The starting design is an 87-residue minibinder that lays two helices against a mostly helical face of a bacterial DUF433 domain-containing protein. All structures and binding outcomes described here are computed, not measured.

Target sequence: MSKLLERITINPRQCGGRPCIRGMRIRVSDVLDLFAAGLSSEQILEELPDLEMDDLRATLAYASRKLNHPVLLA

Starting binder sequence: SEEEERRKKFRLIAKIIYEMLDEPKIPKDVLLEMVEIALVYVENSEKLGKKAAEEVKSIYEEIEKSGADLEAAVKRLKKAIEKILSQ

Backbone model:
Amino acid sequence: MSKLLERITINPRQCGGRPCIRGMRIRVSDVLDLFAAGLSSEQILEELPDLEMDDLRATLAYASRKLNHPVLLA
Amino acid sequence: SEEEERRKKFRLIAKIIYEMLDEPKIPKDVLLEMVEIALVYVENSEKLGKKAAEEVKSIYEEIEKSGADLEAAVKRLKKAIEKILSQ
Repeated sequence: MSKLLERITINPRQCGGRPCIRGMRIRVSDVLDLFAAGLSSEQILEELPDLEMDDLRATLAYASRKLNHPVLLA
Repeated sequence: SEEEERRKKFRLIAKIIYEMLDEPKIPKDVLLEMVEIALVYVENSEKLGKKAAEEVKSIYEEIEKSGADLEAAVKRLKKAIEKILSQ
């Protein structure tokens, strides 16, 4: 069982059922978009101070699994 | 194409993991999860996947050992990722 993936919450009544971080209204996609825009982990934590480094790692673990096994996460 | 976009996303993830490996004193359980992410990237590499995957699996096994030299394992992992990112 991945400890990082425990940080990712999927709630149909929150964030439109999209994967979010620890029940907050911050989506995995919000973090990944910041990485794709070129922000460092440190810059993202400054922009989203409610997050921790392991939350960023969790978004990467989630994205990696989704890309590798898209059916498993549907 | 969808496959090209998938590869671009894997490459972005690999670059981010490579940079995160500079964090000091990464706990063993977190490092093992980062190695698993790296393995997915390496296995999805067209040219170096088989040999690079064997190296990353070897790194995983070394980290699991009691008393493993985690700094040495991180250096090996960074080299493995770097070879594929340089393609």

The binder's first helix gathers Ile13, Ile16, Ile17 and Met20 around target Leu60, while its Arg6, Lys9 and Phe10 meet target Leu67. From the second helix, Ile37 also reaches Leu60, Glu33 engages the target's N-terminus, and Asn44 hydrogen-bonds to target Asn68. Each mutant carries one or more swaps in the binder and is compared with the parent, the best design up to that point.

E33Y replaces the second-helix glutamate that hydrogen-bonds to target Ser2 and the backbone of Lys3 and rests against Leu4. The mutant comes out far behind in the prediction. It has no reliably modelled position on the target, so its contacts are unknown, but a bulky phenol is probably a poor substitute for a carboxylate among these hydrogen-bond donors.

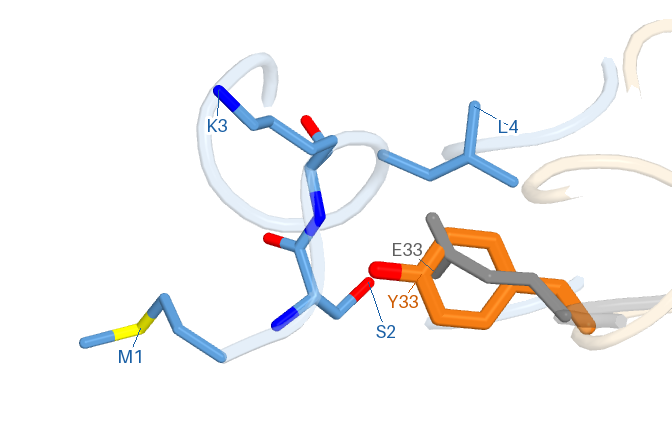
E33Y is overlaid on the parent's pose near target Ser2, Lys3 and Leu4, with the old side chain gray, the new one orange and target residues blue. These views use one predicted model apiece and draw its polar contacts as dashes; only those that persist from model to model count as bonds in the text.

I17L changes the branching of a first-helix side chain that lies against target Leu60. This swap puts the mutant far ahead in the prediction, and it becomes the parent. Leu17 only grazes Leu60, while binder Met20 gains target Phe35 and binder Phe10 loses target Asn68. The benefit may come from how the helix settles, since direct contact at the swapped position diminishes.

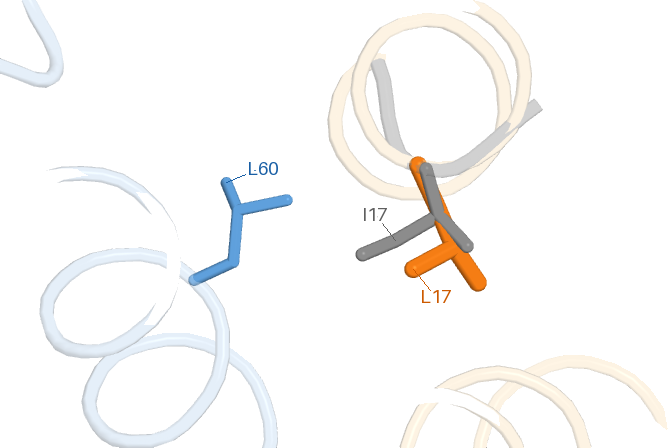
I17L is shown beside target Leu60.

R6K exchanges the first-helix arginine that leans on target Leu67 and hydrogen-bonds to its backbone. The prediction leaves this mutant far behind. Lys6 keeps the positive charge but loses the bond and hardly reaches Leu67, suggesting that the length and geometry of arginine matter more than charge alone.

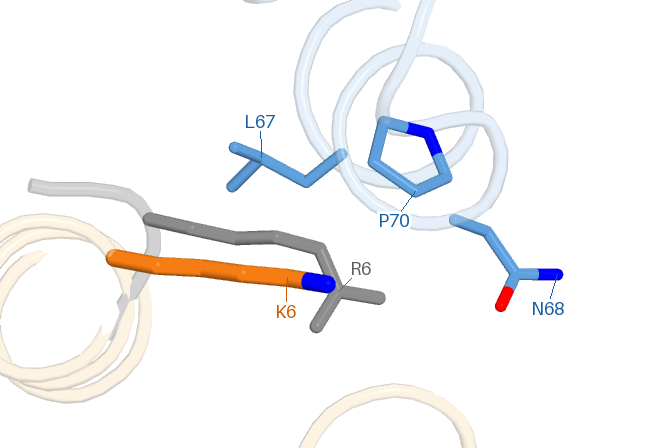
R6K is shown with target Leu67, Asn68 and Pro70.

E33Y is now made in the Leu17 parent, where the glutamate hydrogen-bonds to target Ser2 and the backbones of Lys3 and Leu4. The mutant comes out behind. Tyr33 lies against target Ser2, Leu4 and Leu5 without those bonds. Elsewhere, binder Glu36 gains a salt bridge to target Arg65, and binder Met20 leaves target Met53. The added contacts apparently do not repay what is lost.

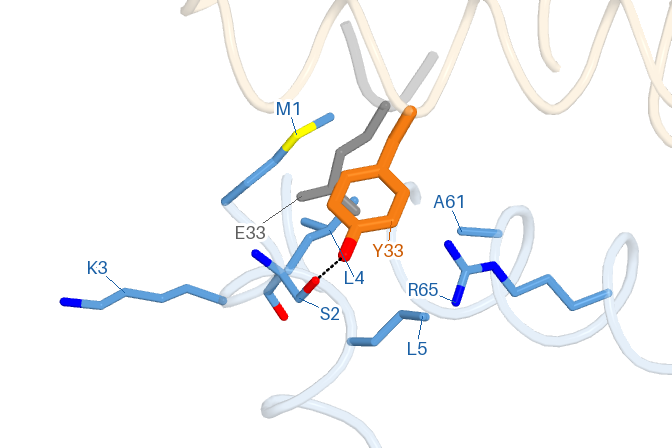
E33Y is shown with target residues including Ser2, Lys3, Leu4, Leu5 and Arg65.

I37W puts tryptophan where a second-helix isoleucine meets target Leu60, Ala61 and Ser64. It finishes far behind the parent, and no dependable complex emerges. The likely difficulty is fitting a rigid indole between closely apposed helices.

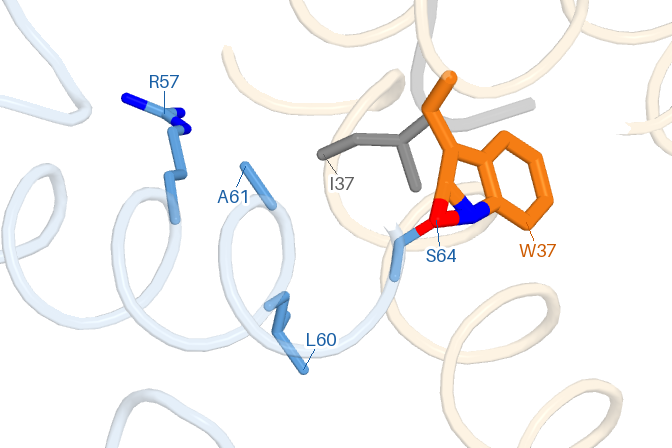
I37W is shown with target Arg57, Leu60, Ala61 and Ser64.

I26V shortens a residue in the loop between the binder's interface helices, one that just brushes target Arg57. In the prediction the mutant falls far behind, and its placement is uncertain. So faint a contact does not explain the result, although the isoleucine may help support the binder's own fold.

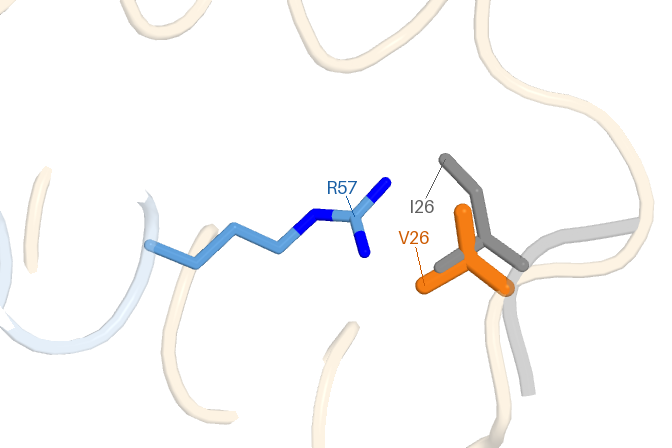
I26V is shown beside target Arg57.

V30W and E33F together change two second-helix residues: a valine resting on target Arg57 and the glutamate bonded to the target's N-terminus. The pair comes out far behind, with no trustworthy binding geometry. Phenylalanine cannot reproduce the glutamate's hydrogen bonds and tryptophan may crowd Arg57, but their effects cannot be separated.

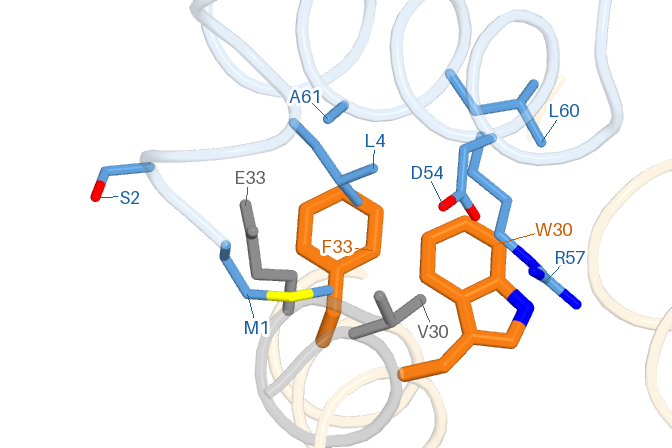
V30W and E33F are shown with target residues including Ser2, Leu4, Asp54 and Arg57.

M20N alters the first-helix methionine that lies among target Phe35, Met53, Leu56, Arg57 and Leu60. This mutant trails the parent by a wide margin and cannot be placed with confidence. A short, polar amide probably cannot fill a largely nonpolar site that suits a long, flexible thioether.

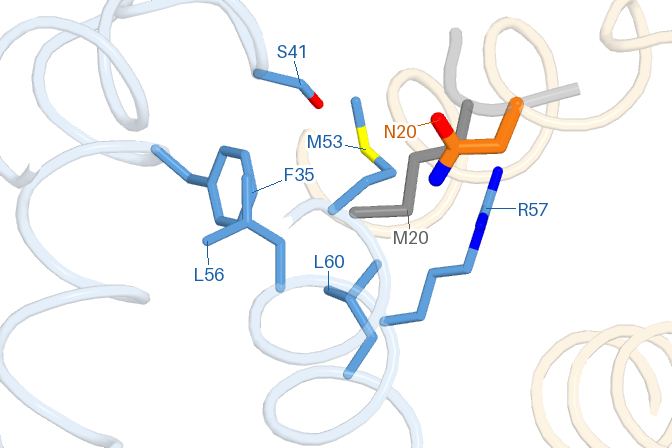
M20N is shown with target Phe35, Ser41, Met53, Leu56, Arg57 and Leu60.

I16A trims a first-helix residue touching target Phe35 and Leu60, and the accompanying K25D reverses the charge of a loop residue with no lasting target contact. The mutant comes out ahead in the prediction, and both swaps pass into the parent. Ala16 still touches both partners, while target Phe35 gains binder Leu12 and loses binder Met20. A smaller side chain may let the helix seat more comfortably, or the loop charge may help; neither swap is tested alone.

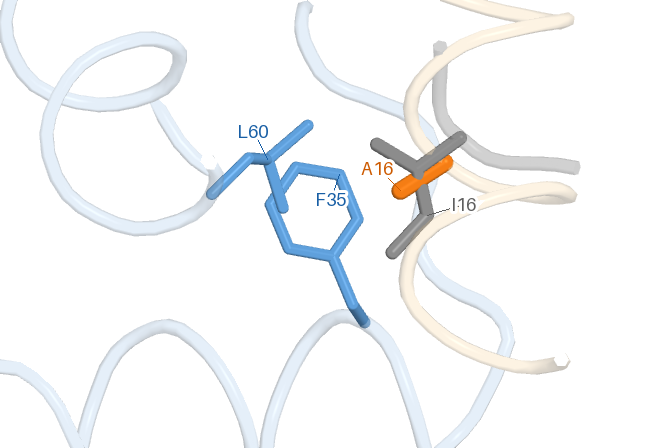
I16A is shown with target Phe35 and Leu60.

M34G and I37G remove two second-helix side chains, one skimming target Arg57 and the other seated on target Leu60, Ala61 and Ser64. The prediction places the double mutant far behind and gives it no settled position. Glycines both remove packing surface and tend to loosen a helix, so either swap could be responsible.

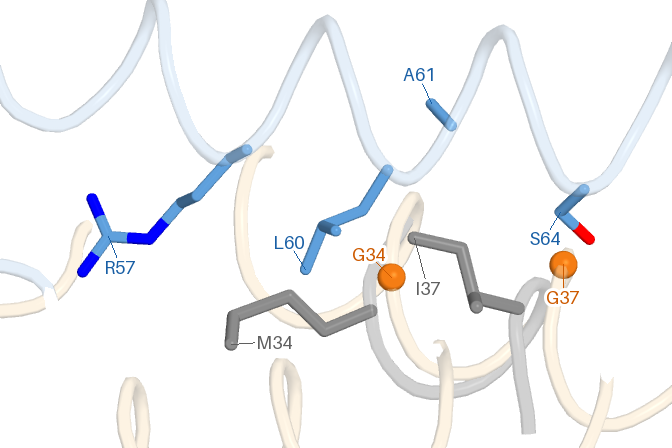
M34G and I37G are overlaid on the parent's pose near target Arg57, Leu60, Ala61 and Ser64.

M34E changes only the methionine that skims target Arg57. The mutant lands far behind, without a reliable complex to inspect. Although glutamate could in principle pair with the arginine, this position may be partly buried, making a charge costly to strip of water.

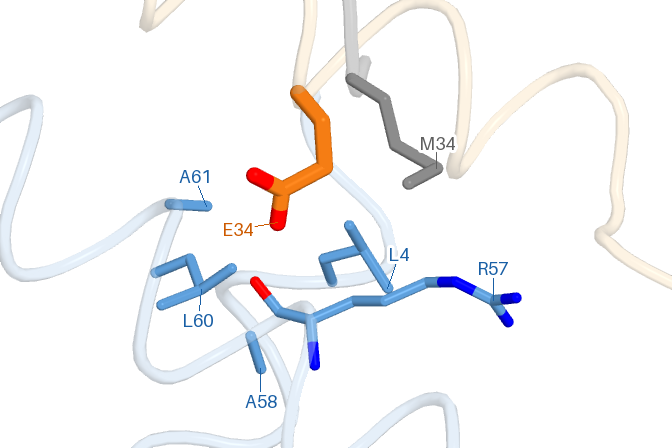
M34E is overlaid on the parent's pose near target Leu4, Arg57, Ala58, Leu60 and Ala61.

R6W substitutes an aromatic ring for the first-helix arginine bonded to the backbone of target Leu67. It comes out far behind in the prediction. Trp6 makes only glancing contact with Leu67 and, like lysine, forms no hydrogen bond there. The shared loss suggests that this bond is what makes arginine valuable.

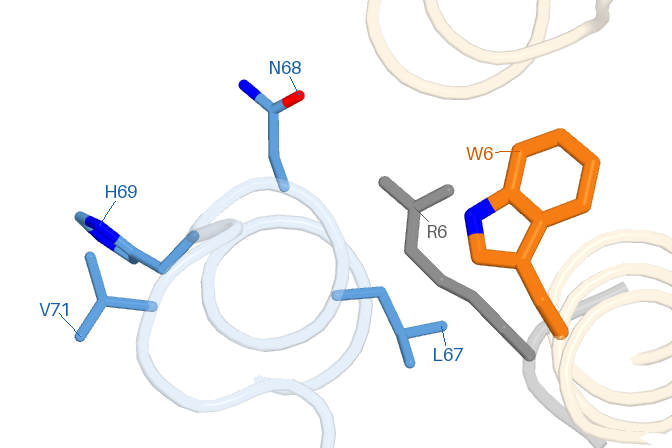
R6W is shown with target Leu67, Asn68, His69 and Val71.

E33M puts an uncharged chain of similar length in place of the glutamate bonded to target Ser2, Lys3 and Leu4. The parent stays far ahead of this mutant. Met33 lies against target Leu4, Arg57 and Ala61, and binder Phe10 regains target Asn68, but the hydrogen bonds are gone. As with tyrosine, nonpolar contact seems unable to replace a carboxylate that can accept bonds from exposed backbone amides at the start of a target helix.

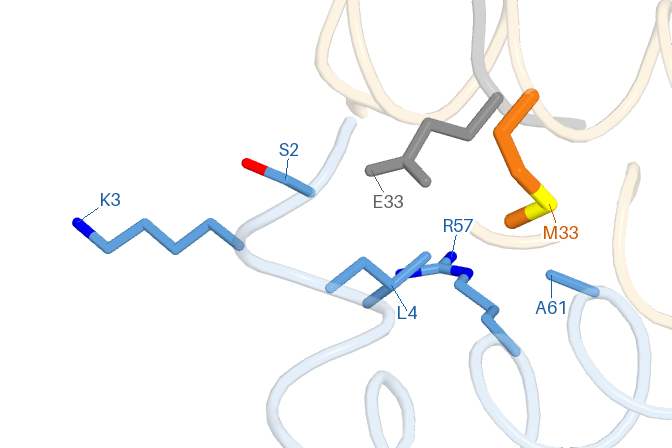
E33M is shown with target Ser2, Lys3, Leu4, Arg57 and Ala61.

A16Y enlarges the first-helix alanine facing target Phe35 and Leu60. The mutant drops far behind in the prediction. Tyr16 hydrogen-bonds to the backbones of target Phe35 and Leu39 and touches Ser40, and binder Met20 recovers Phe35, but position 16 no longer meets Leu60. The new bonds do not account for the outcome; the ring's bulk may disturb how the helix sits, consistent with alanine being well tolerated.

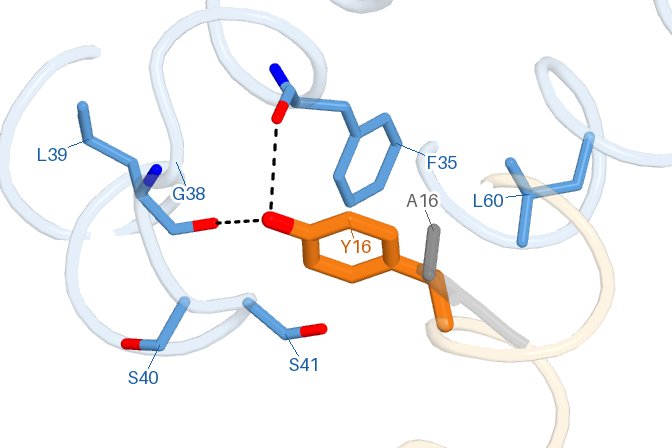
A16Y is shown with target residues including Phe35, Leu39, Ser40 and Leu60.

F10I replaces the first-helix ring that rests on target Leu67. This mutant comes out far behind. Ile10 has no persistent target contact, binder Arg6 loses its bond to Leu67, binder Lys9 leaves the same residue, and binder Ile13 parts from target Ala63. On the second helix, Val40 gains target Ser64 and Leu67, and Tyr41 bonds to the Ser64 backbone. The pattern suggests that the binder shifts when the ring no longer supports its first helix.

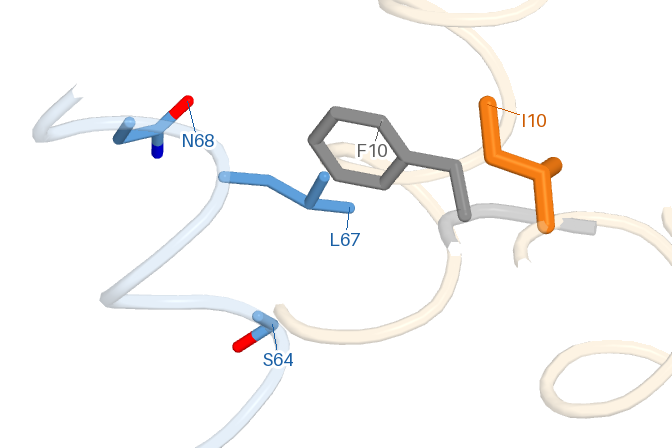
F10I is shown with target Ser64, Leu67 and Asn68.

F10I is next combined with I37M, changing both the ring on target Leu67 and the isoleucine on target Leu60, Ala61 and Ser64. The prediction puts the combination far behind. Both new side chains keep those partners, though binder Lys9 loses Leu67. Because F10I is already very costly alone, this says little about methionine at position 37.

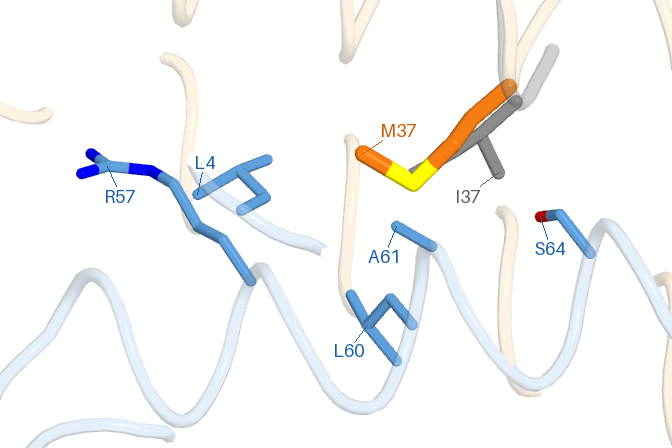
I37M is shown with target Leu4, Arg57, Leu60, Ala61 and Ser64.

Y41L changes a second-helix tyrosine that has no sustained contact with the target. The mutant comes out far ahead in the prediction and becomes the parent. Leu41 makes no sustained contact either, but binder Leu17 now rests on target Leu60, binder Val40 reaches target Ser64, and binder Glu36 forms a salt bridge with target Arg65. The effect appears indirect: leucine is smaller and favors helices, and may let its neighbors settle closer to the target.

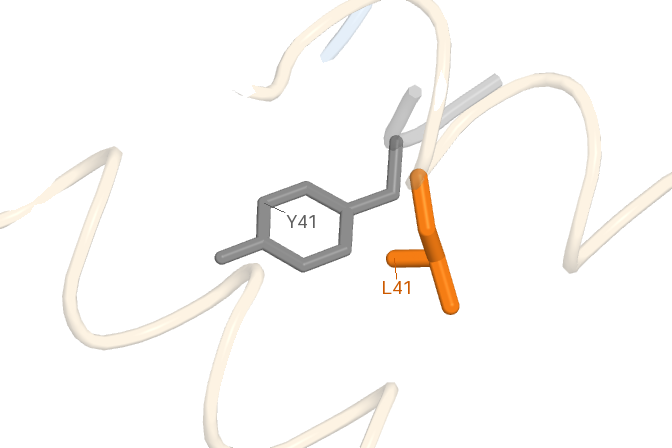
Y41L is shown with no target residue near enough to be drawn.

The best design of the series carries I16A, I17L, K25D and Y41L, and comes out far ahead of the start in the prediction, with a confidently modelled interface.

Final binder sequence: SEEEERRKKFRLIAKALYEMLDEPDIPKDVLLEMVEIALVLVENSEKLGKKAAEEVKSIYEEIEKSGADLEAAVKRLKKAIEKILSQ

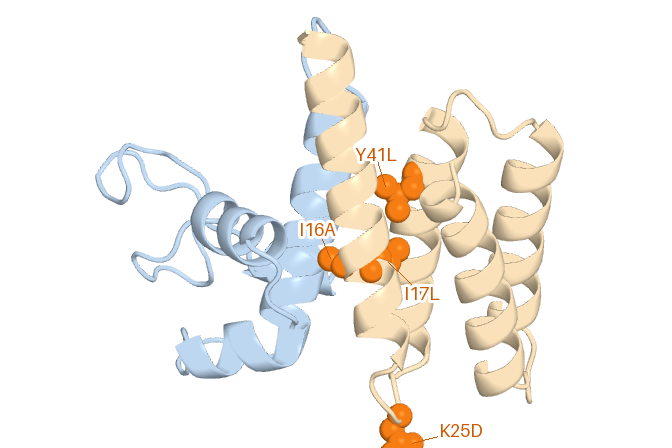
The whole final complex is shown with the target pale blue, the binder pale orange and the side chains that differ from the start as orange spheres.

Against this target, the predictions favor a closely fitted nonpolar center with polar anchors at its edges. Binder Leu12, Ile13, Ala16, Leu17 and Ile37 cover the patch around target Phe35 and Leu60, while the flexible Met20 extends to target Met53, Leu56 and Arg57. At one edge, target Leu67 is best served by an arginine at binder position 6 for its backbone and a phenylalanine at position 10 for packing. At another, the target's N-terminus favors the carboxylate of binder Glu33. Further modelled links join binder Asp29, Glu36 and Asn44 to target Lys3, Arg65 and Asn68, respectively, though no swap tests them.

The predictions disfavor large aromatics at binder positions 16 and 37, a short polar residue at 20, a negative charge at 34, and any trade of the hydrogen bonds at 6 or 33 for nonpolar contact. They are also sensitive to residues that scarcely meet the target, preferring isoleucine at 26 and leucine at 17 and 41, probably because these determine how the two helices are presented.